# Antibody substitutions against osmotically inducible protein Y

The target, osmotically inducible protein Y from Pseudomonadota: MKWDTAIPSDAVKAKVEKGWVTLTGEVDWHYQQDATAYDVRGLWGVVGVSNEITIKPRPNTSKIRDDIIVALDRSWFDPATINVTAQGGKVKLTGNVKSWYERDEATAAAWAAAGTTNVENDIAVI

The starting antibody Fv, numbered sequentially along each chain: VH: QVQLVQSGAEVKKPGASVKVSCKAFGYNFIYYHIHWVRQAPGQGLEWVGWILPMSGLTNYAQKFQGRVTMTRDTSISTAYMELSRLRSDDTAVYYCARLDYYPAGFDIWGQGTMVTVSS VL: DIQMTQSPSSVSASVGDRVTIACRASESIRNKFNWYQQRPGKAPQLLIYAASNLHSGVPSRFSGSGSGTDFTLTINSLQPEDFATYYCQQLASPSSTFGGGTKLEIK

Predicted complex (target, then binder):
């Protein structure tokens, strides 16, 4: 499914039977769902389109991540070497620090953020 | 509710040791620093040190290095500060406080423990 | 250690006055700076964190400003319950320090 740059190439599948196209998959935004169906309906030989594409739920990740970044901004170590991602309440920490203390601090800060339900600490100590 | 409850007042002689406890309620004890701060009668606040209960790691003010030991028992959510070789100028109220991450500050304080050192 | 120099050591003021208290750090601490209020016989209470943010439940007549080395606490329209001692604190290093305190007394 690669004829519209607004649509991720791996996100959508089409099944065609007797000119009828059924679209499935998951996209990030409603306009991508609509654009995919519109693009397919314009193809030669298409009789109809069933748009069964779903919209990926957007986790409220910016608040949790931002809170953790603020918590890690303690001035005695460099939090810029730590990467924080969150999906729902699930937080993942990556990057590197110079001590086990700093690694433990990052775990503690992540758990202290409102909305955290799980923490995976993949930070390397080097 | 979130609170820190400290052990009762102590009267000690010079050269003795004192161990003050600080029990945490209403939050997950292991993820937040416990800081110790003292205040001599009529004087300001003096920072003593901290412990991170998750790891047991400590950091002490230089003035107290070699005389103070901070420990914890995570099974009962309790932090301890022990000060040895007491002097009369160690007479003070000793506070424990939680360092929160957001806000970054001591948002919860214990009620204080009066330690009196007299001959 | 980072030294915190607080001034003045005491202030006499009347209800309704505007009061400003200053604190200077011996080196830049960005916004790793707090204000505490301590009423007689009580534990200190967090008043302002990160130089300018009011802690939960703190009246809007309190404000903090500054960054780097010079910080101020301002109380607009002083109330009777504001007569207390105020302490500044740095959290910019693993070894925290407090200022010497400012006692705010009723005139």
């Amino acid at each position: 499914m690669k004829w519209d740059t607004a649509i991720p190439s791996d996100a959508v599948k089409a099944k065609v039977e007797k000119g009828w196209v059924t679209l499935t998959g998951e996209v990030d935004w409603h306009y991508q769902q609509d654009a995919t169906a519109y693009d397919v309906r314009g193809l030669w030989g298409v009789v109809g389109v069933s748009n069964e594409i779903t919209i990926k739920p957007r986790p409220n990740t910016s608040k949790i991540r931002d809170d953790i970044i603020v918590a890690l901004d303690r001035s005695w170590f460099d939090p810029a070497t730590i990467n924080v991602t969150a999906q729902g309440g699930k937080v993942k920490l990556t990057g590197n620090v110079k001590s086990w203390y700093e690694r433990d601090e990052a775990t503690a800060a992540a758990w202290a953020a409102a909305g955290t339900t799980n923490v995976e600490n993949d930070i390397a100590v080097i | 509710q979130v609170q820190l409850v400290q052990s009762g007042a102590e009267v000690k002689k010079p050269g003795a040791s004192v161990k003050v406890s600080c029990k945490a309620f209403g939050y997950n004890f292991i993820y937040y620093h416990i800081h110790w701060v003292r205040q001599a009668p009529g004087q300001g606040l003096e920072w003593v040190g901290w412990i991170l209960p998750m790891s047991g790691l400590t950091n002490y003010a230089q003035k107290f290095q070699g005389r103070v030991t901070m420990t914890r028992d995570t099974s009962i959510s309790t932090a301890y500060m022990e000060l040895s070789r007491l002097r009369s100028d160690d007479t003070a109220v000793y506070y424990c406080a939680r360092l929160d991450y957001y806000p970054a500050g001591f948002d919860i304080w214990g009620q204080g423990t009066m330690v009196t050192v007299s001959s | 250690d980072i030294q915190m120099t607080q001034s003045p050591s005491s202030v006499s003021a009347s209800v309704g006055d505007r009061v400003t208290i200053a604190c200077r750090a011996s080196e830049s601490i960005r916004n790793k700076f707090n204000w505490y209020q301590q009423r007689p016989g009580k534990a200190p209470q967090l008043l302002i964190y990160a130089a300018s943010n009011l802690h939960s439940g703190v009246p809007s007549r309190f404000s903090g400003s500054g960054s780097g080395t010079d910080f101020t606490l301002t109380i607009n329209s002083l109330q009777p319950e504001d007569f207390a001692t105020y302490y500044c604190q740095q959290l910019a290093s693993p070894s925290s320090t407090f200022g010497g305190g400012t006692k705010l007394e009723i005139k």

All structures and outcomes here are computed rather than measured, and real binding may differ.

## CDR-H1 and nearby loops

What happens when the starting design, the first parent sequence, takes VH Y31→N in CDR-H1 and VL S93→V in CDR-L3?

Result: Predicted affinity decreases. VH Y31 rests against target A108 and W111, while VL S93 only grazes target W76. The variant cannot be placed reliably on the target. Asparagine probably lacks the broad surface that suits this nonpolar patch, but either substitution could be responsible.

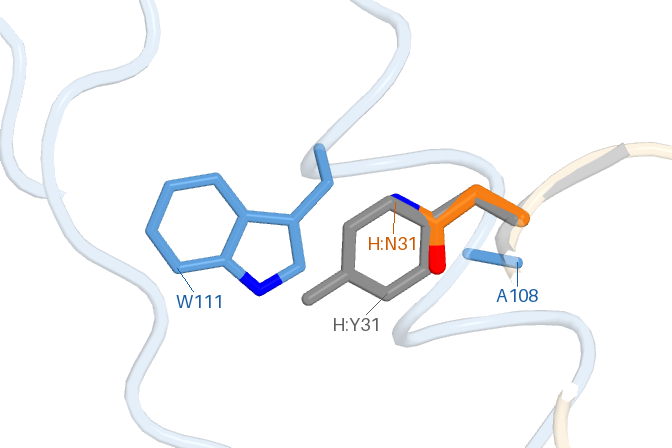
VH Y31→N is overlaid on the parent pose beside target A108 and W111, with the old side chain gray, the new one orange and target residues blue. In every panel, a dashed line is a polar contact in that particular model; a bond that most other predictions lack is treated as absent in the text.

How does VH H33→V fare together with VL L91→I?

Result: The modelled interaction gets weaker, and the parent sequence stays. VH H33 lies against target W76 and hydrogen-bonds to target E105, whereas VL L91 brushes target S75 and W76. The variant's pose is uncertain. Valine has neither a ring nor a side-chain hydrogen-bond donor, which may matter more than the conservative VL change.

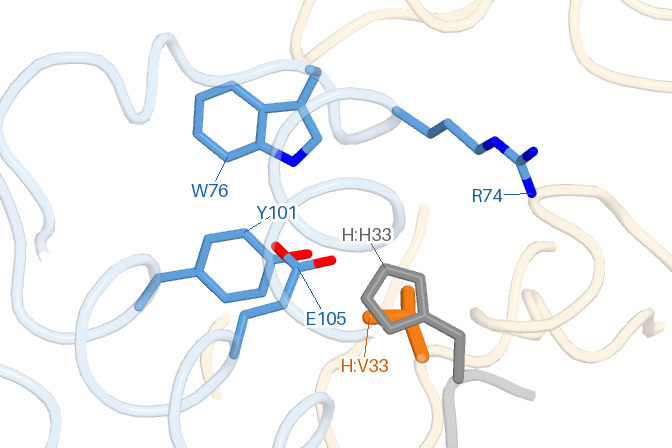
VH H33→V is shown with target R74, W76, Y101 and E105.

What follows from pairing VH Y32→F with VH L52→D in CDR-H2?

Result: The pair is predicted to be damaging and is dropped. In the parent sequence, VH Y32 contacts target A112 and VH L52 contacts target D104. No dependable arrangement emerges for the variant. Repulsion between the two aspartates is plausible, although the lost tyrosine hydroxyl may also contribute.

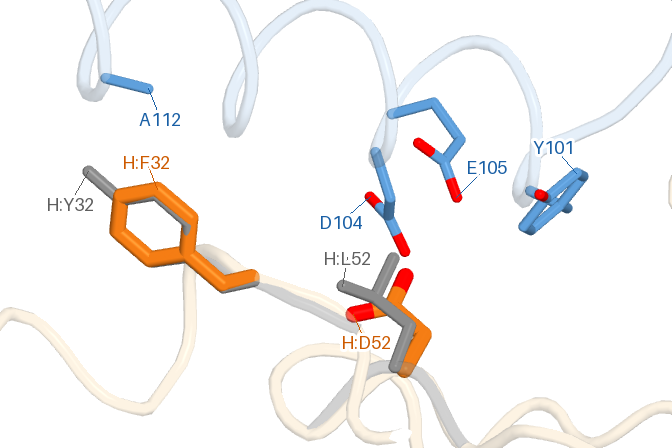
VH L52→D and Y32→F are overlaid on the parent pose near target Y101, D104, E105 and A112.

## The VL loops and their VH neighbours

What does VL L91→G do on its own?

Result: It is predicted to be tolerated, with affinity about level, and is not carried forward. The pose shifts, glycine keeps only a faint contact with target W76, and VH N28 now meets target Y31. The leucine side chain seems to contribute little.

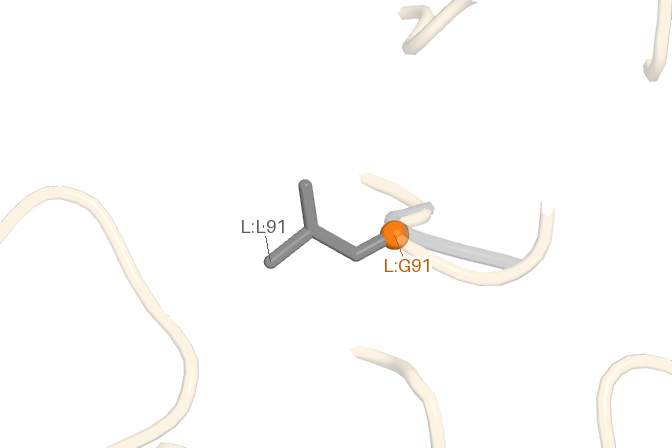
VL L91→G is shown with the parent binder overlaid on the new pose.

How does the design respond to VH Y101→E in CDR-H3 plus VL P94→M?

Result: Predicted affinity decreases, so neither is kept. VH Y101 nestles among target A71, R74, A108, A109 and A112, and VL P94 leans on target W76. The new contacts cannot be established. Burying a charge among alanines is probably costly, though this variant does not separate the substitutions.

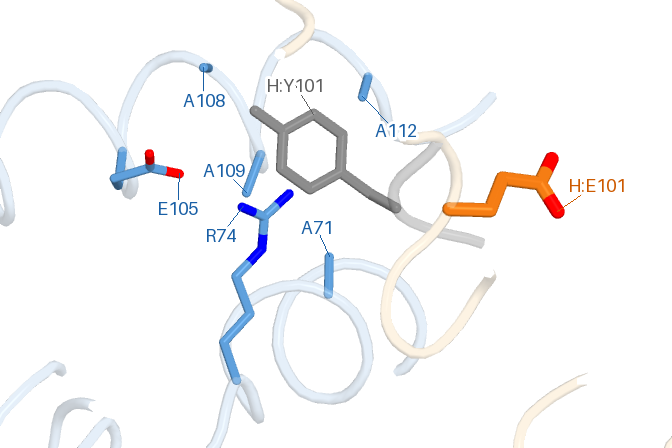
VH Y101→E is overlaid on the parent pose among target A71, R74, E105, A108, A109 and A112.

What is the effect of VL K32→E in CDR-L1?

Result: This substitution weakens the modelled interaction and is left behind. The lysine forms a salt bridge with target D73 and a hydrogen bond to its backbone. A glutamate side chain can replace neither and would probably repel that aspartate, which may explain why the variant has no convincing pose.

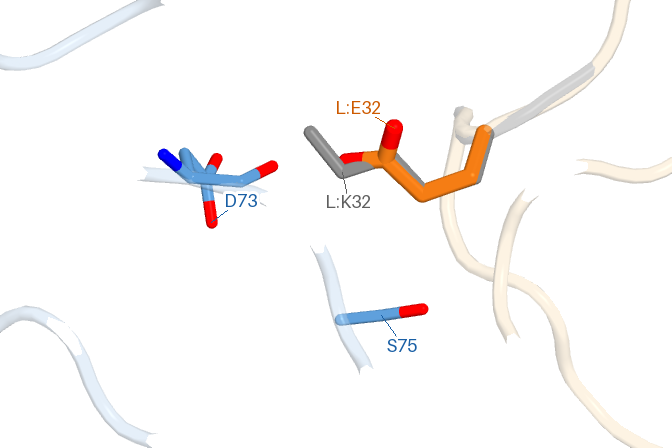
VL K32→E is overlaid on the parent pose beside target D73 and S75.

What about VH L52→K combined with VL S93→M?

Result: The combination is predicted to be damaging, and the starting design remains the parent sequence. Lysine might seem a natural partner for target D104, but there is no trustworthy pose to support a salt bridge. Leucine's compact fit may matter more than charge, although methionine near target W76 could share the blame.

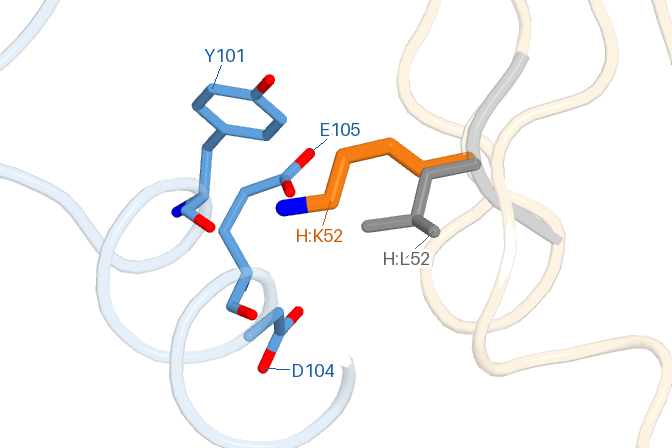
VH L52→K is overlaid on the parent pose near target Y101, D104 and E105.

## CDR-H3 and the target helices

What changes with VH Y102→W?

Result: Predicted affinity increases greatly, and this variant becomes the parent sequence. Tyrosine lay against target V70. Tryptophan spreads across target D67, V70, A71, A112 and A113 and hydrogen-bonds to the D67 backbone. The pose shifts, and VH Y101 loses target A108. Alanines leave room along a helix, so the larger ring probably fills space that tyrosine left open, while its NH offers a hydrogen-bond donor.

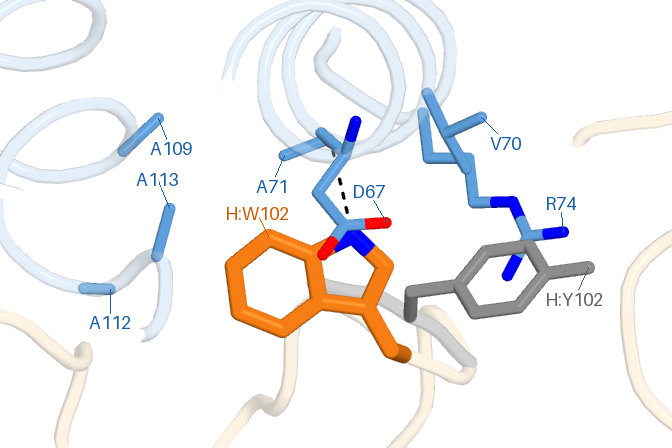
VH Y102→W is shown with target D67, V70, A71, A112 and A113, the parent binder overlaid on the new pose.

## CDR-H1 and CDR-L3

How do VH H33→Y and VL P94→L fare together?

Result: The modelled interaction gets stronger, and both join the parent sequence. VH Y33 lies against target E105, without histidine's hydrogen bond or its contact with target W76. VL L94 retains target W76 and also reaches target Y101.

Elsewhere, VH S55 gains a hydrogen bond to target D104, and VH W50 loses target W76. VH Y101 regains target A108 but gives up a hydrogen bond to the target A109 backbone. Leucine plausibly suits its aromatic neighbours, but neither substitution can be credited alone.

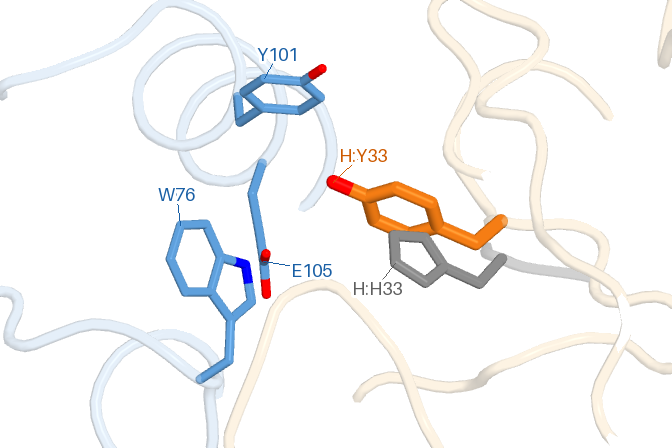
VH H33→Y is shown with target W76, Y101 and E105.

What comes of VH Y33→K with VL A92→M?

Result: Predicted affinity decreases sharply, and the pair is discarded. Lysine forms a salt bridge with target E105, while VL position 92 skims target W76 before and after. VH L52 loses target A108, and VH N28 and Y31 pick up target Y31 and H30, respectively. These contacts do not clearly explain so large a drop. Perhaps the salt bridge cannot repay the loss of a ring and the cost of removing water from charged groups.

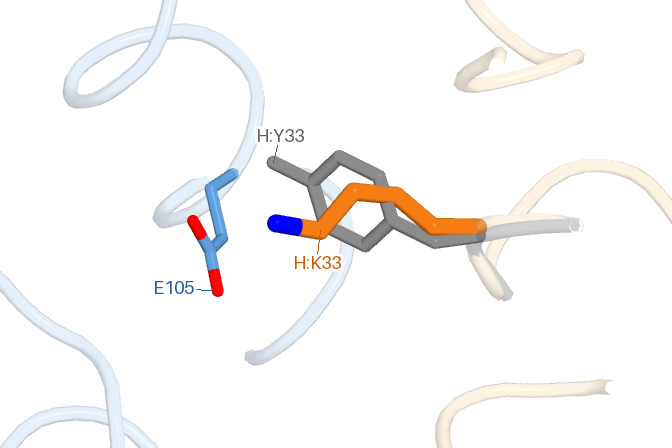
VH Y33→K is shown beside target E105, the parent binder overlaid on the new pose.

How does VH Y31→W compare with the parent sequence?

Result: It is predicted to be severely damaging and is not retained. The tyrosine here fits against target A108, W111 and A112, while tryptophan's contacts are unknown because the pose is unreliable. Together with the asparagine variant, this suggests a site matched to tyrosine's size and shape.

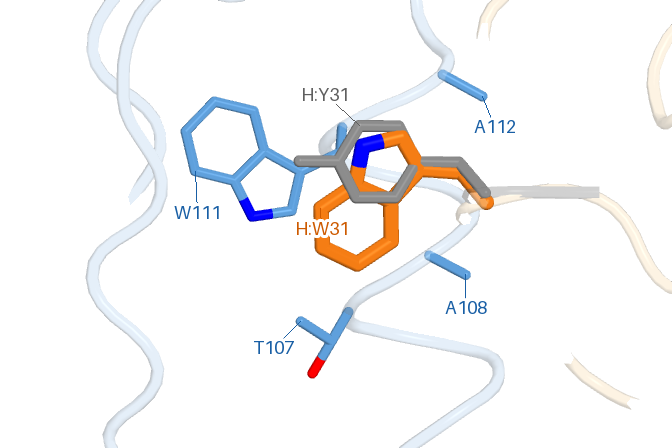
VH Y31→W is overlaid on the parent pose near target T107, A108, W111 and A112.

## CDR-H2, CDR-H3 and CDR-L3

What happens when VH L52→Y accompanies VH Y101→E?

Result: The modelled interaction gets much weaker, leaving the parent sequence unchanged. VH L52 contacts target D104 and A108, and VH Y101 covers target A71, A108, A109 and A112. The variant has no well-defined placement. Crowding at VH 52, a buried charge at VH 101, or both could be the cause.

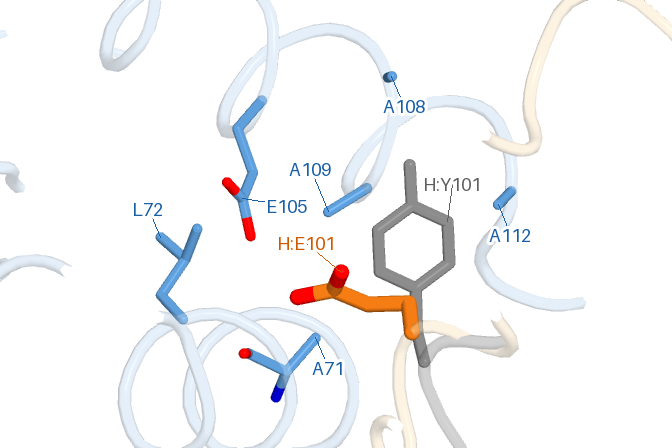
VH Y101→E is overlaid on the parent pose among target A71, L72, E105, A108, A109 and A112.

What does VH Y101→P do alone?

Result: Predicted affinity decreases steeply, so tyrosine stays. No credible pose is found. Proline probably cannot cover the same target alanines, and its constrained backbone may also distort the loop carrying VH W102.

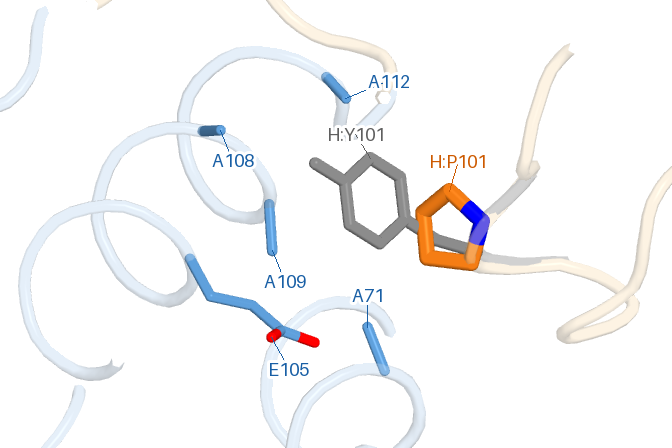
VH Y101→P is overlaid on the parent pose among target A71, E105, A108, A109 and A112.

What follows from VH P103→T together with VL L91→Y?

Result: The pair is predicted to be advantageous and enters the parent sequence. VH position 103 still only grazes target R74, and VL Y91 lightly touches target R74 as well as W76. The clearer changes lie nearby: VH W102 gains packing against target V70 and a hydrogen bond from its own backbone to target R74. Packing is lost between VH W102 and target D67, VH Y101 and target A71, and VL K32 and target R74. Removing proline may let CDR-H3 settle differently, but the VL tyrosine could matter too.

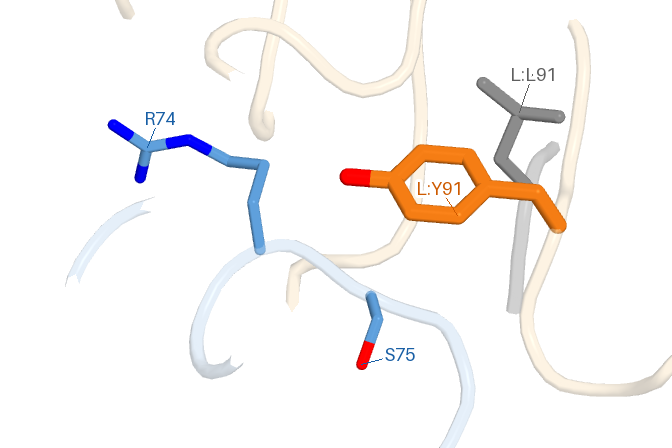
VL L91→Y is shown with target R74 and S75.

How does the design respond to VH W50→L and VH T58→V in CDR-H2?

Result: The modelled interaction becomes far weaker, and neither is adopted. VH W50 presses against target Y101, whereas leucine finds no consistent partner. VH position 58 remains in marginal contact with that tyrosine. VH H35, W47 and L99 now meet target W76, but VL K32 loses its hydrogen bond to the target D73 backbone. Lost aromatic packing is a likely cause, though it is not tested separately.

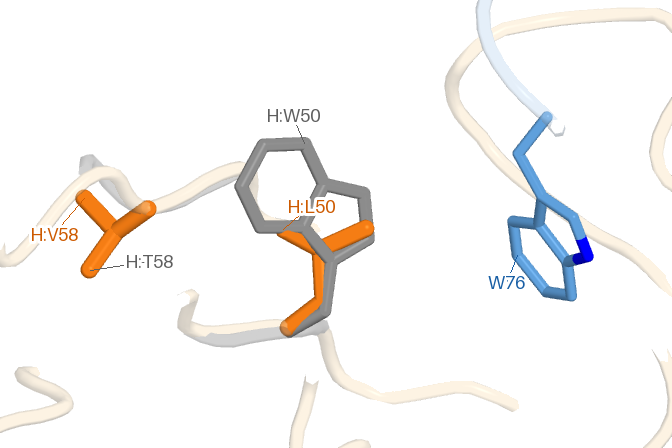
VH W50→L and T58→V are shown with target W76, the parent binder overlaid on the new pose.

## The whole interface

The best design overall carries VH H33→Y, Y102→W and P103→T with VL L91→Y and P94→L. Its modelled interaction is far stronger than the starting design's, and its interface is predicted with confidence.

Its sequence: VH: QVQLVQSGAEVKKPGASVKVSCKAFGYNFIYYYIHWVRQAPGQGLEWVGWILPMSGLTNYAQKFQGRVTMTRDTSISTAYMELSRLRSDDTAVYYCARLDYWTAGFDIWGQGTMVTVSS VL: DIQMTQSPSSVSASVGDRVTIACRASESIRNKFNWYQQRPGKAPQLLIYAASNLHSGVPSRFSGSGSGTDFTLTINSLQPEDFATYYCQQYASLSSTFGGGTKLEIK

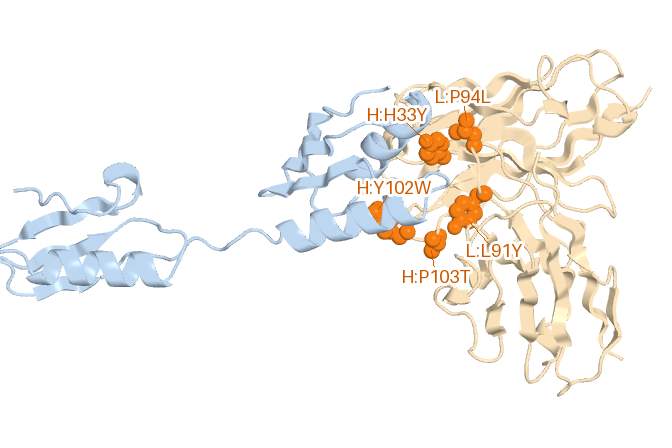
The final complex shows the target in pale blue and the binder in pale orange, with side chains that differ from the start as orange spheres.

The predictions favor aromatic side chains against the target's alanine-rich helices, most clearly tryptophan at VH 102 and tyrosine at VH 31 and 101. They also favor lysine at VL 32, beside target D73. With support only from paired substitutions, they prefer VH Y33 against target E105, VH W50 against target Y101, a compact VH L52 by target D104 and A108, and a nonpolar VL L94 spanning target W76 and Y101. VH T103 and VL Y91 are favored together, despite little direct contact.

The predictions argue against tryptophan at VH 31, proline at VH 101 and a negative charge at VL 32. They also disfavor the variants that put charges at VH 33, 52 or 101. Even beside the target's acidic residues, a well-fitting uncharged side chain appears preferable to a potential salt bridge at these VH positions.